# Minibinder design against a Pelistega isochorismatase-like protein

The target is an isochorismatase-like domain-containing protein from Pelistega.

Target sequence: MLLRAQDCIVVMIDHQEKLMPSMMNVQQVLANSLAILKATDLFKIPVITTEHYPDKIGKTISDLYAYRGEVIEKKTFSAAKEHGFIQKLVEISQHTKRTHLLFIGCETHVCVLQSLLGIHEQNHYQCYLVVDACGSRKSIDKEMALRRASQAGVTLLSTEMVLFEWLESGDNPFFKPIIQDIKQLT

Starting binder sequence: MTFEDLSPEQQEAYSELITLLLYGLAAYAELEDGGSDDDDDAEEFEEAIDEIEEALDELLEEMRRRNQ

The two are predicted to dock like this:
Amino acid sequence: MLLRAQDCIVVMIDHQEKLMPSMMNVQQVLANSLAILKATDLFKIPVITTEHYPDKIGKTISDLYAYRGEVIEKKTFSAAKEHGFIQKLVEISQHTKRTHLLFIGCETHVCVLQSLLGIHEQNHYQCYLVVDACGSRKSIDKEMALRRASQAGVTLLSTEMVLFEWLESGDNPFFKPIIQDIKQLT
Amino acid sequence: MTFEDLSPEQQEAYSELITLLLYGLAAYAELEDGGSDDDDDAEEFEEAIDEIEEALDELLEEMRRRNQ
Repeated sequence: MLLRAQDCIVVMIDHQEKLMPSMMNVQQVLANSLAILKATDLFKIPVITTEHYPDKIGKTISDLYAYRGEVIEKKTFSAAKEHGFIQKLVEISQHTKRTHLLFIGCETHVCVLQSLLGIHEQNHYQCYLVVDACGSRKSIDKEMALRRASQAGVTLLSTEMVLFEWLESGDNPFFKPIIQDIKQLT
Repeated sequence: MTFEDLSPEQQEAYSELITLLLYGLAAYAELEDGGSDDDDDAEEFEEAIDEIEEALDELLEEMRRRNQ
């Protein structure tokens, strides 16, 4: 099933100042995440953000800070175990009728994967992992996280897939600004 | 200076420190919630977390200093 912008909520997992520097391909992960988040601003797509122990790990990295939406601090790896996160997700989903969740963030194999699977298993949402907007410190950990998410029935996407599916056609009024961002992802 | 500009030893140290900090905080939370029978264990763990945080911050500052 193709994505539609009106169906989506974006979940930012732990893009934090002290965590991001050690991620493989961190510049590409940040650029892809930013492109998605700029598009959420254009399409009015809700964003929920987690920060794991921000007093220790830092706040959401400055590159993405303007787009972070509602921030939920967490002490668990899985956001699905944080009452505040679940409450906010339910409030947004019920109010907007959005049930398609796009996950971006770090680490792919820890907080992202555990949050994704925890939400997916509830059978209330369709979950997606935007692969190139997620990072891990080691490639093997990310690769195993992707395989496990896919085995569980989670749809894997690239940033470009997300953006073109939201656009639907070249007639979309946001086509030019989004294409300009895509061109800079090289 | 980015993470990749750190020496291999510094990169390994950063990865070990962020791993200990990120995932050790979950163990610390369990220790506090579980009502530890030994307050000395909680204090030693908190001190270890502070030392890890300080060491990580020194590497971050080195990356910033060289990134000019």

All structures here are computed, and the effect of each mutation is inferred from those predictions rather than measured.

## The binder's first helix

The pair Y14L and L22V seems to hurt predicted binding relative to the starting design, which remains the parent. Both sit in the binder's first helix, where Y14 hydrogen-bonds to the backbone of target K18 and rests against target P21 and S22, and L22 contacts target I57. Leucine lacks tyrosine's hydroxyl, and valine has less reach than leucine. The variant has no reliably modelled placement, and either mutation could be responsible.

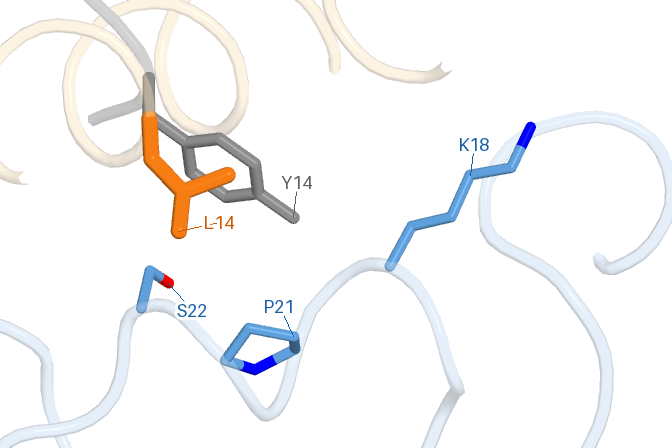
Y14L is shown with target K18, P21 and S22, with the old side chain in gray, the new one in orange and target residues in blue. These views use one predicted model apiece and draw its polar contacts as dashes; the text follows the consensus of the predictions, so the two can differ.

With Q10M, the predicted affinity for the target stays about where it was, and the parent is kept. Neither side chain at this first-helix position makes a steady target contact, which probably explains why it tolerates a nonpolar replacement.

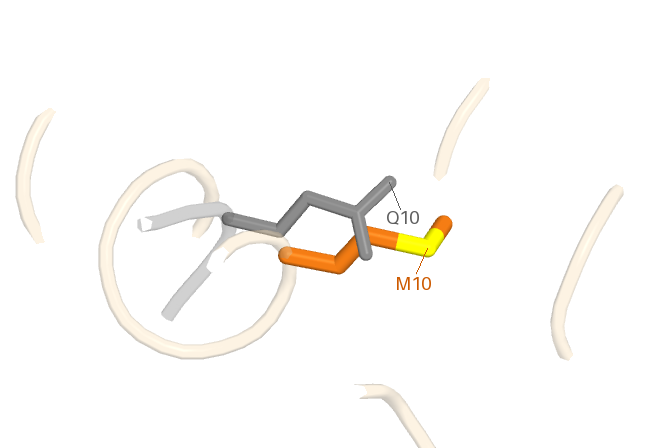
Q10M is shown with no target residue close enough to draw.

Variant L21A is predicted to be affinity-lowering and is dropped. Binder L21 lies against target I57, a pairing of two branched, hydrophobic side chains. With alanine, the model cannot place the binder dependably, suggesting that the interface needs nonpolar bulk here.

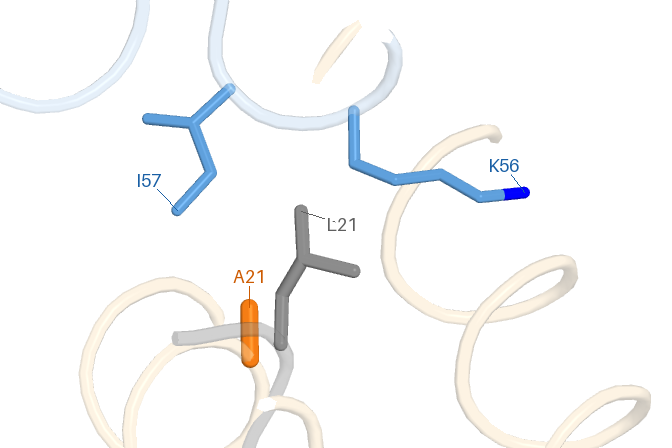
L21A is shown with target K56 and I57.

## The binder's loops

Introduced into the parent, F3L and S36D produce a predicted gain in binding, and this variant becomes the parent. In the binder's N-terminal loop, L3 covers target P21 and S22 as F3 did, so that contact does not seem to need an aromatic ring. Binder position 36, in the loop between the helices, has no steady target contact before or after.

Elsewhere, binder T2 settles against target V26 and Q27 and binder E53 against target K56, while binder L56 loses touch with target K18. A better-seated N-terminus may explain the gain, but neither mutation is tested alone.

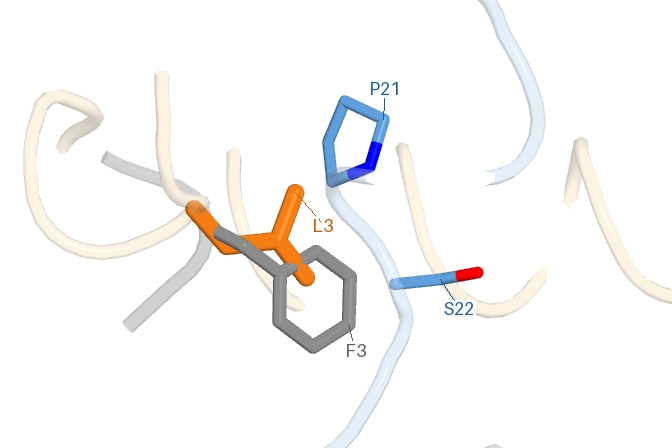
F3L is shown with target P21 and S22.

## Around target K18, K56 and I57

D57N seems not to matter for predicted binding and is not carried forward. In the binder's second helix, D57 forms a salt bridge with target K18, and N57 replaces it with a hydrogen bond. A neutral polar partner appears sufficient here. The salt bridge between binder E32 and target K75 also disappears.

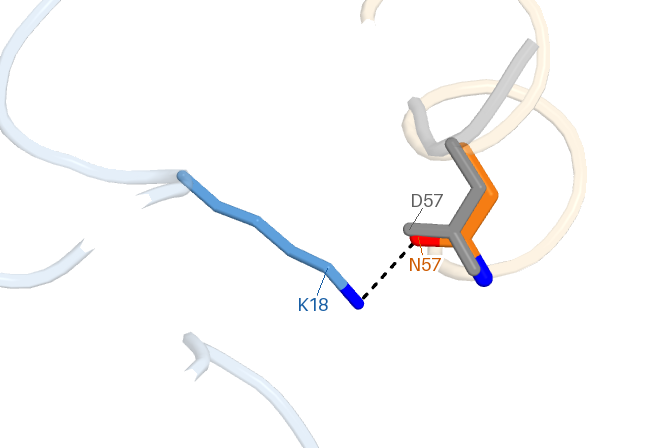
D57N is shown with target K18.

With L22D, the predicted affinity falls, so the parent stands. Binder L22 only grazes target L19, I57, E107 and R137. Aspartate hydrogen-bonds to target H52 and contacts I57, but it also brings a negative charge close to target E107. That repulsion, along with the cost of partly burying a carboxylate, may outweigh the new bond. Binder T2 also loses its contacts with target V26 and Q27, although binder L56 returns to target K18.

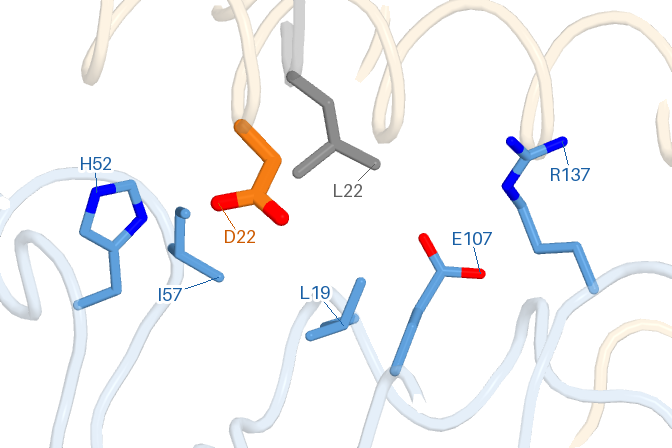
L22D is shown with target L19, H52, I57, E107 and R137.

The variant combining Y14L and L60N is predicted to be strongly affinity-lowering and is discarded. In the parent, Y14 bonds to the backbone of target K18 and touches target P21, while L60, in the second helix, leans on K18. The variant has no dependable modelled position. It gives up both a hydroxyl and a hydrophobic side chain around the same lysine, and their separate costs are unknown.

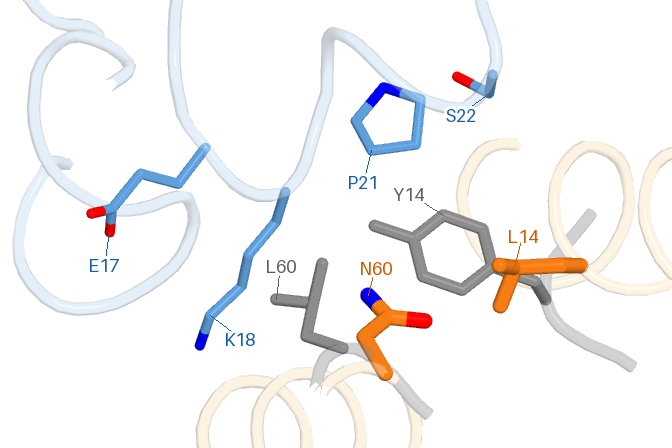
Y14L and L60N are shown with target E17, K18, P21 and S22, with the variant superimposed on the parent's pose.

Introduced into the parent alone, L60E produces a large predicted loss in binding and is not kept. Glutamate might look like a natural partner for target K18, but the prediction no longer settles on a bound arrangement. Lysine has a long hydrocarbon stem below its charged tip, and binder L60 plausibly covers that stem. This would fit the poor results of both variants with a polar residue at position 60.

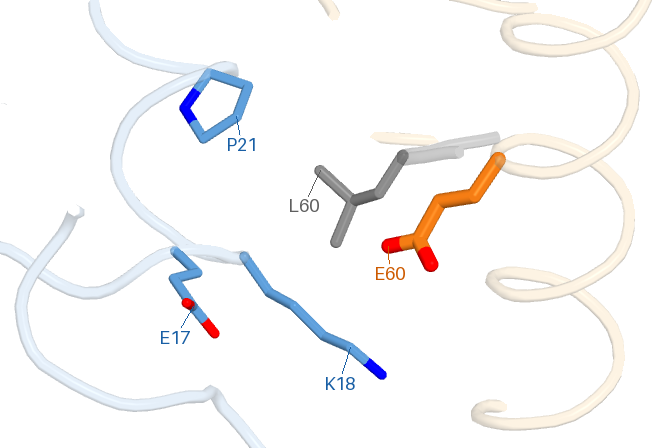
L60E is shown with target E17, K18 and P21.

L22W together with E53D seems to hurt predicted binding, and the parent is unchanged. Tryptophan adds considerable bulk where binder L22 lightly brushes target L19, I57, E107 and R137. Aspartate shortens binder E53, which forms salt bridges from the second helix to target K18 and K56. Crowding or misplaced charge could be at fault, but with the variant's placement uncertain, the contacts cannot say which.

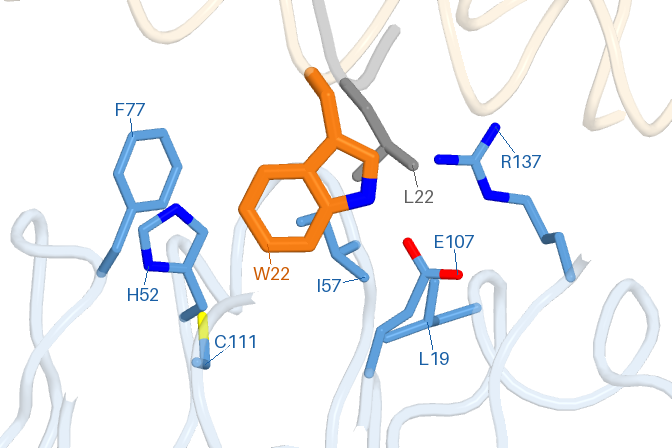
L22W is shown with target L19, H52, I57, F77, E107, C111 and R137.

## Polar contacts with target K75, K18 and K56

With E32S, the predicted affinity is essentially unchanged, and the parent keeps E32. This first-helix glutamate forms a salt bridge with target K75, whereas serine makes no steady contact. The bridge appears to contribute little, as is common for ion pairs exposed to water.

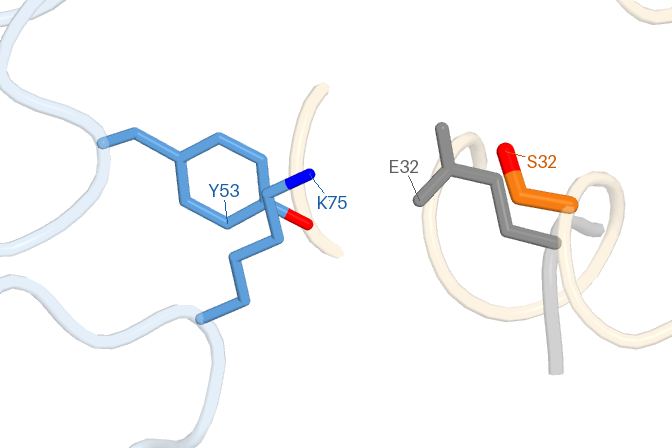
E32S is shown with target Y53 and K75.

Variant E53S is predicted to be strongly affinity-enhancing and becomes the parent. Binder E53 has salt bridges with target K18 and K56, whereas S53 hydrogen-bonds to K18 and to the backbone of K56. Around it, binder E46 gains a salt bridge with target K56, binder L21 contacts target I57, and binder L56 meets target K18.

A small, neutral side chain may let the second helix sit more snugly while a neighbor takes over the charge pairing. The earlier E53D also shortens this residue, but it keeps the charge and comes with L22W, so it is no test of size alone.

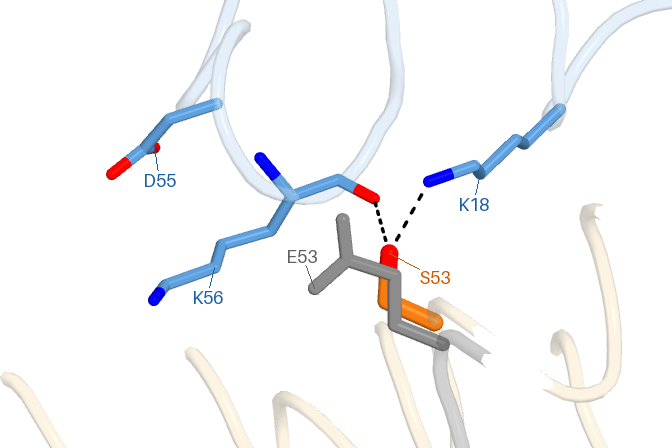
E53S is shown with target K18, D55 and K56.

## The binder's N-terminal end

Introduced into the parent, M1V, T2G and S15M produce a predicted gain in binding, and all three are carried forward. Binder M1 only skims target V26 and Q27, but V1 nestles against both and reaches target L30, a largely nonpolar patch that suits valine. G2 gives up threonine's packing on those first two residues and merely brushes target P21 and V26. In the first helix, S15 has no steady contact, while the longer M15 reaches target S22 and R137.

Binder E4 also gains a hydrogen bond to target Q27, and binder L22 packs against target R137. Contacts fade between binder L3 and target S22, binder L21 and target I57, and binder M63 and target P21. The added nonpolar coverage plausibly helps, but no single mutation can be credited.

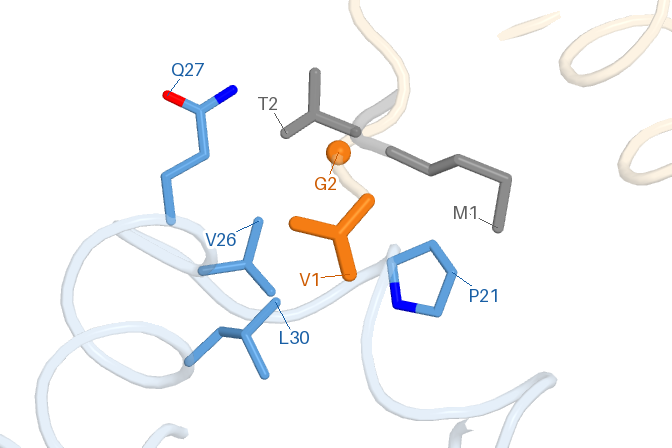
M1V and T2G are shown with target P21, V26, Q27 and L30.

## The edge near target Y53 and K75

Q10M combined with A29H seems not to matter for predicted binding, and neither is kept. Binder position 10 again has no steady target contact. In the first helix, H29 only grazes target Y53 and K75, as A29 does, so the ring seems to add little. Binder L22 loses its contact with target R137.

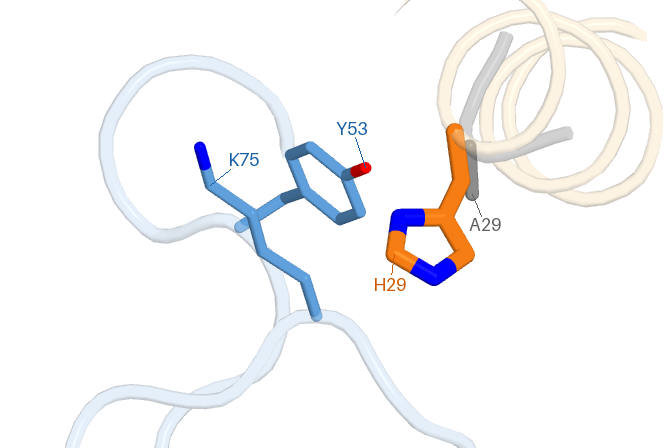
A29H is shown with target Y53 and K75.

With A29H and F45V, the predicted affinity holds level, and the parent stays. H29 remains on the fringe of target Y53 and K75, and position 45, in the binder's second helix, makes no steady target contact with either side chain. Some contacts weaken at no evident cost, including binder L22 with target R137 and binder E46's packing on target K56.

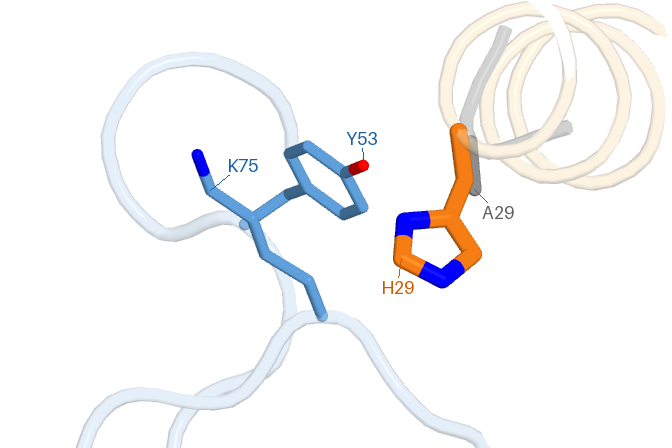
A29H is shown with target Y53 and K75.

The variant with A29H, D39E and I52L is predicted to be affinity-preserving and is not adopted. Here H29 does rest on target K75, while binder I18 loses contact with target K18 and binder L22 with target R137. The two conservative second-helix mutations make no steady target contact, consistent with the flat result.

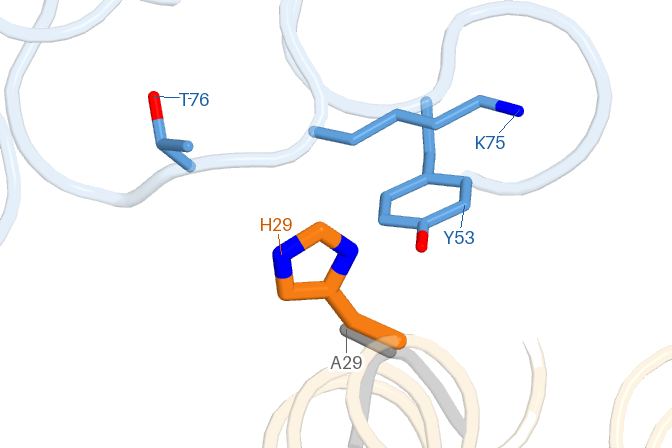
A29H is shown with target Y53, K75 and T76.

Introduced into the parent, A29H and I52Q produce no net change in predicted binding and are left out. H29 again lies against target K75, but binder E32 loses its salt bridge to that lysine and binder Y28 its contact with target Y53. Binder position 52 remains without a steady target partner. This edge seems to exchange one minor contact for another.

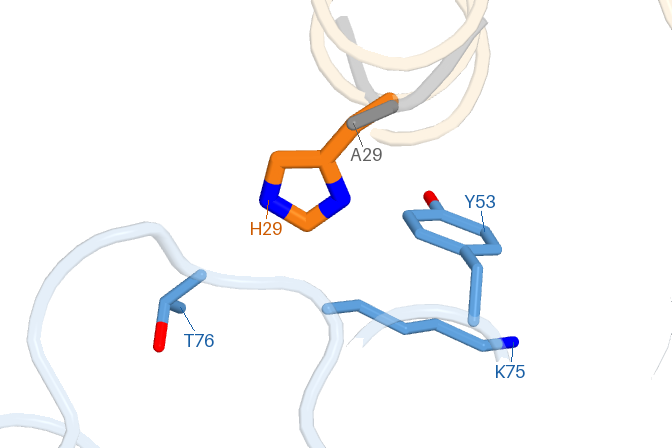
A29H is shown with target Y53, K75 and T76.

## What the predictions favor

The best design carries M1V, T2G, F3L, S15M, S36D and E53S. Its predicted binding is far better than that of the starting design, and its interface is modelled with confidence.

Final binder sequence: VGLEDLSPEQQEAYMELITLLLYGLAAYAELEDGGDDDDDDAEEFEEAIDEISEALDELLEEMRRRNQ

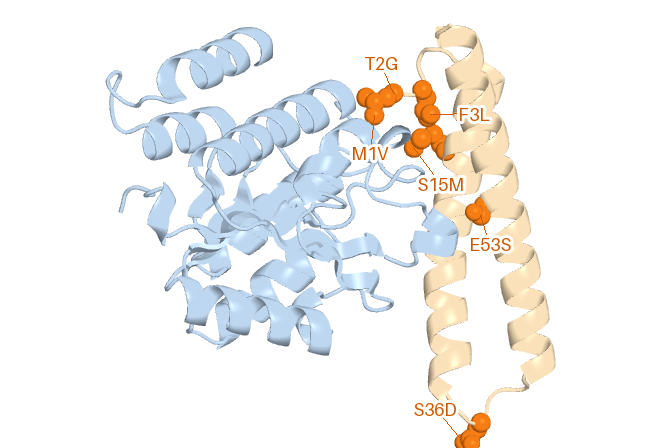
The whole final complex is shown with the target in pale blue, the binder in pale orange and the side chains that differ from the start as orange spheres.

The predictions favor surrounding target K18 with both nonpolar and polar partners. Binder I18, L56 and L60 pack against it, Y14 bonds to its backbone, and position 57 serves it about equally with aspartate or asparagine. At binder position 53, between target K18 and K56, a small hydrogen-bonding serine is much preferred to glutamate, with binder E46 and D50 supplying charge for K56.

Along the first helix, the favored design keeps leucines at 21, 22 and 25, facing target L19, Y53, K56, I57 and R137. Binder V1, L3 and M15 extend nonpolar coverage across target P21, S22, V26 and L30, though they are tested only alongside other mutations. Binder positions 10, 29, 32, 39, 45 and 52 tolerate the changes tried without offering a gain.

The changes to avoid are trimming binder L21 to alanine, placing an acid at binder position 22 near target E107, and making binder L60 polar. Replacing binder Y14 with leucine, or L22 with valine or tryptophan, also looks unfavorable, although that evidence comes only from paired mutations.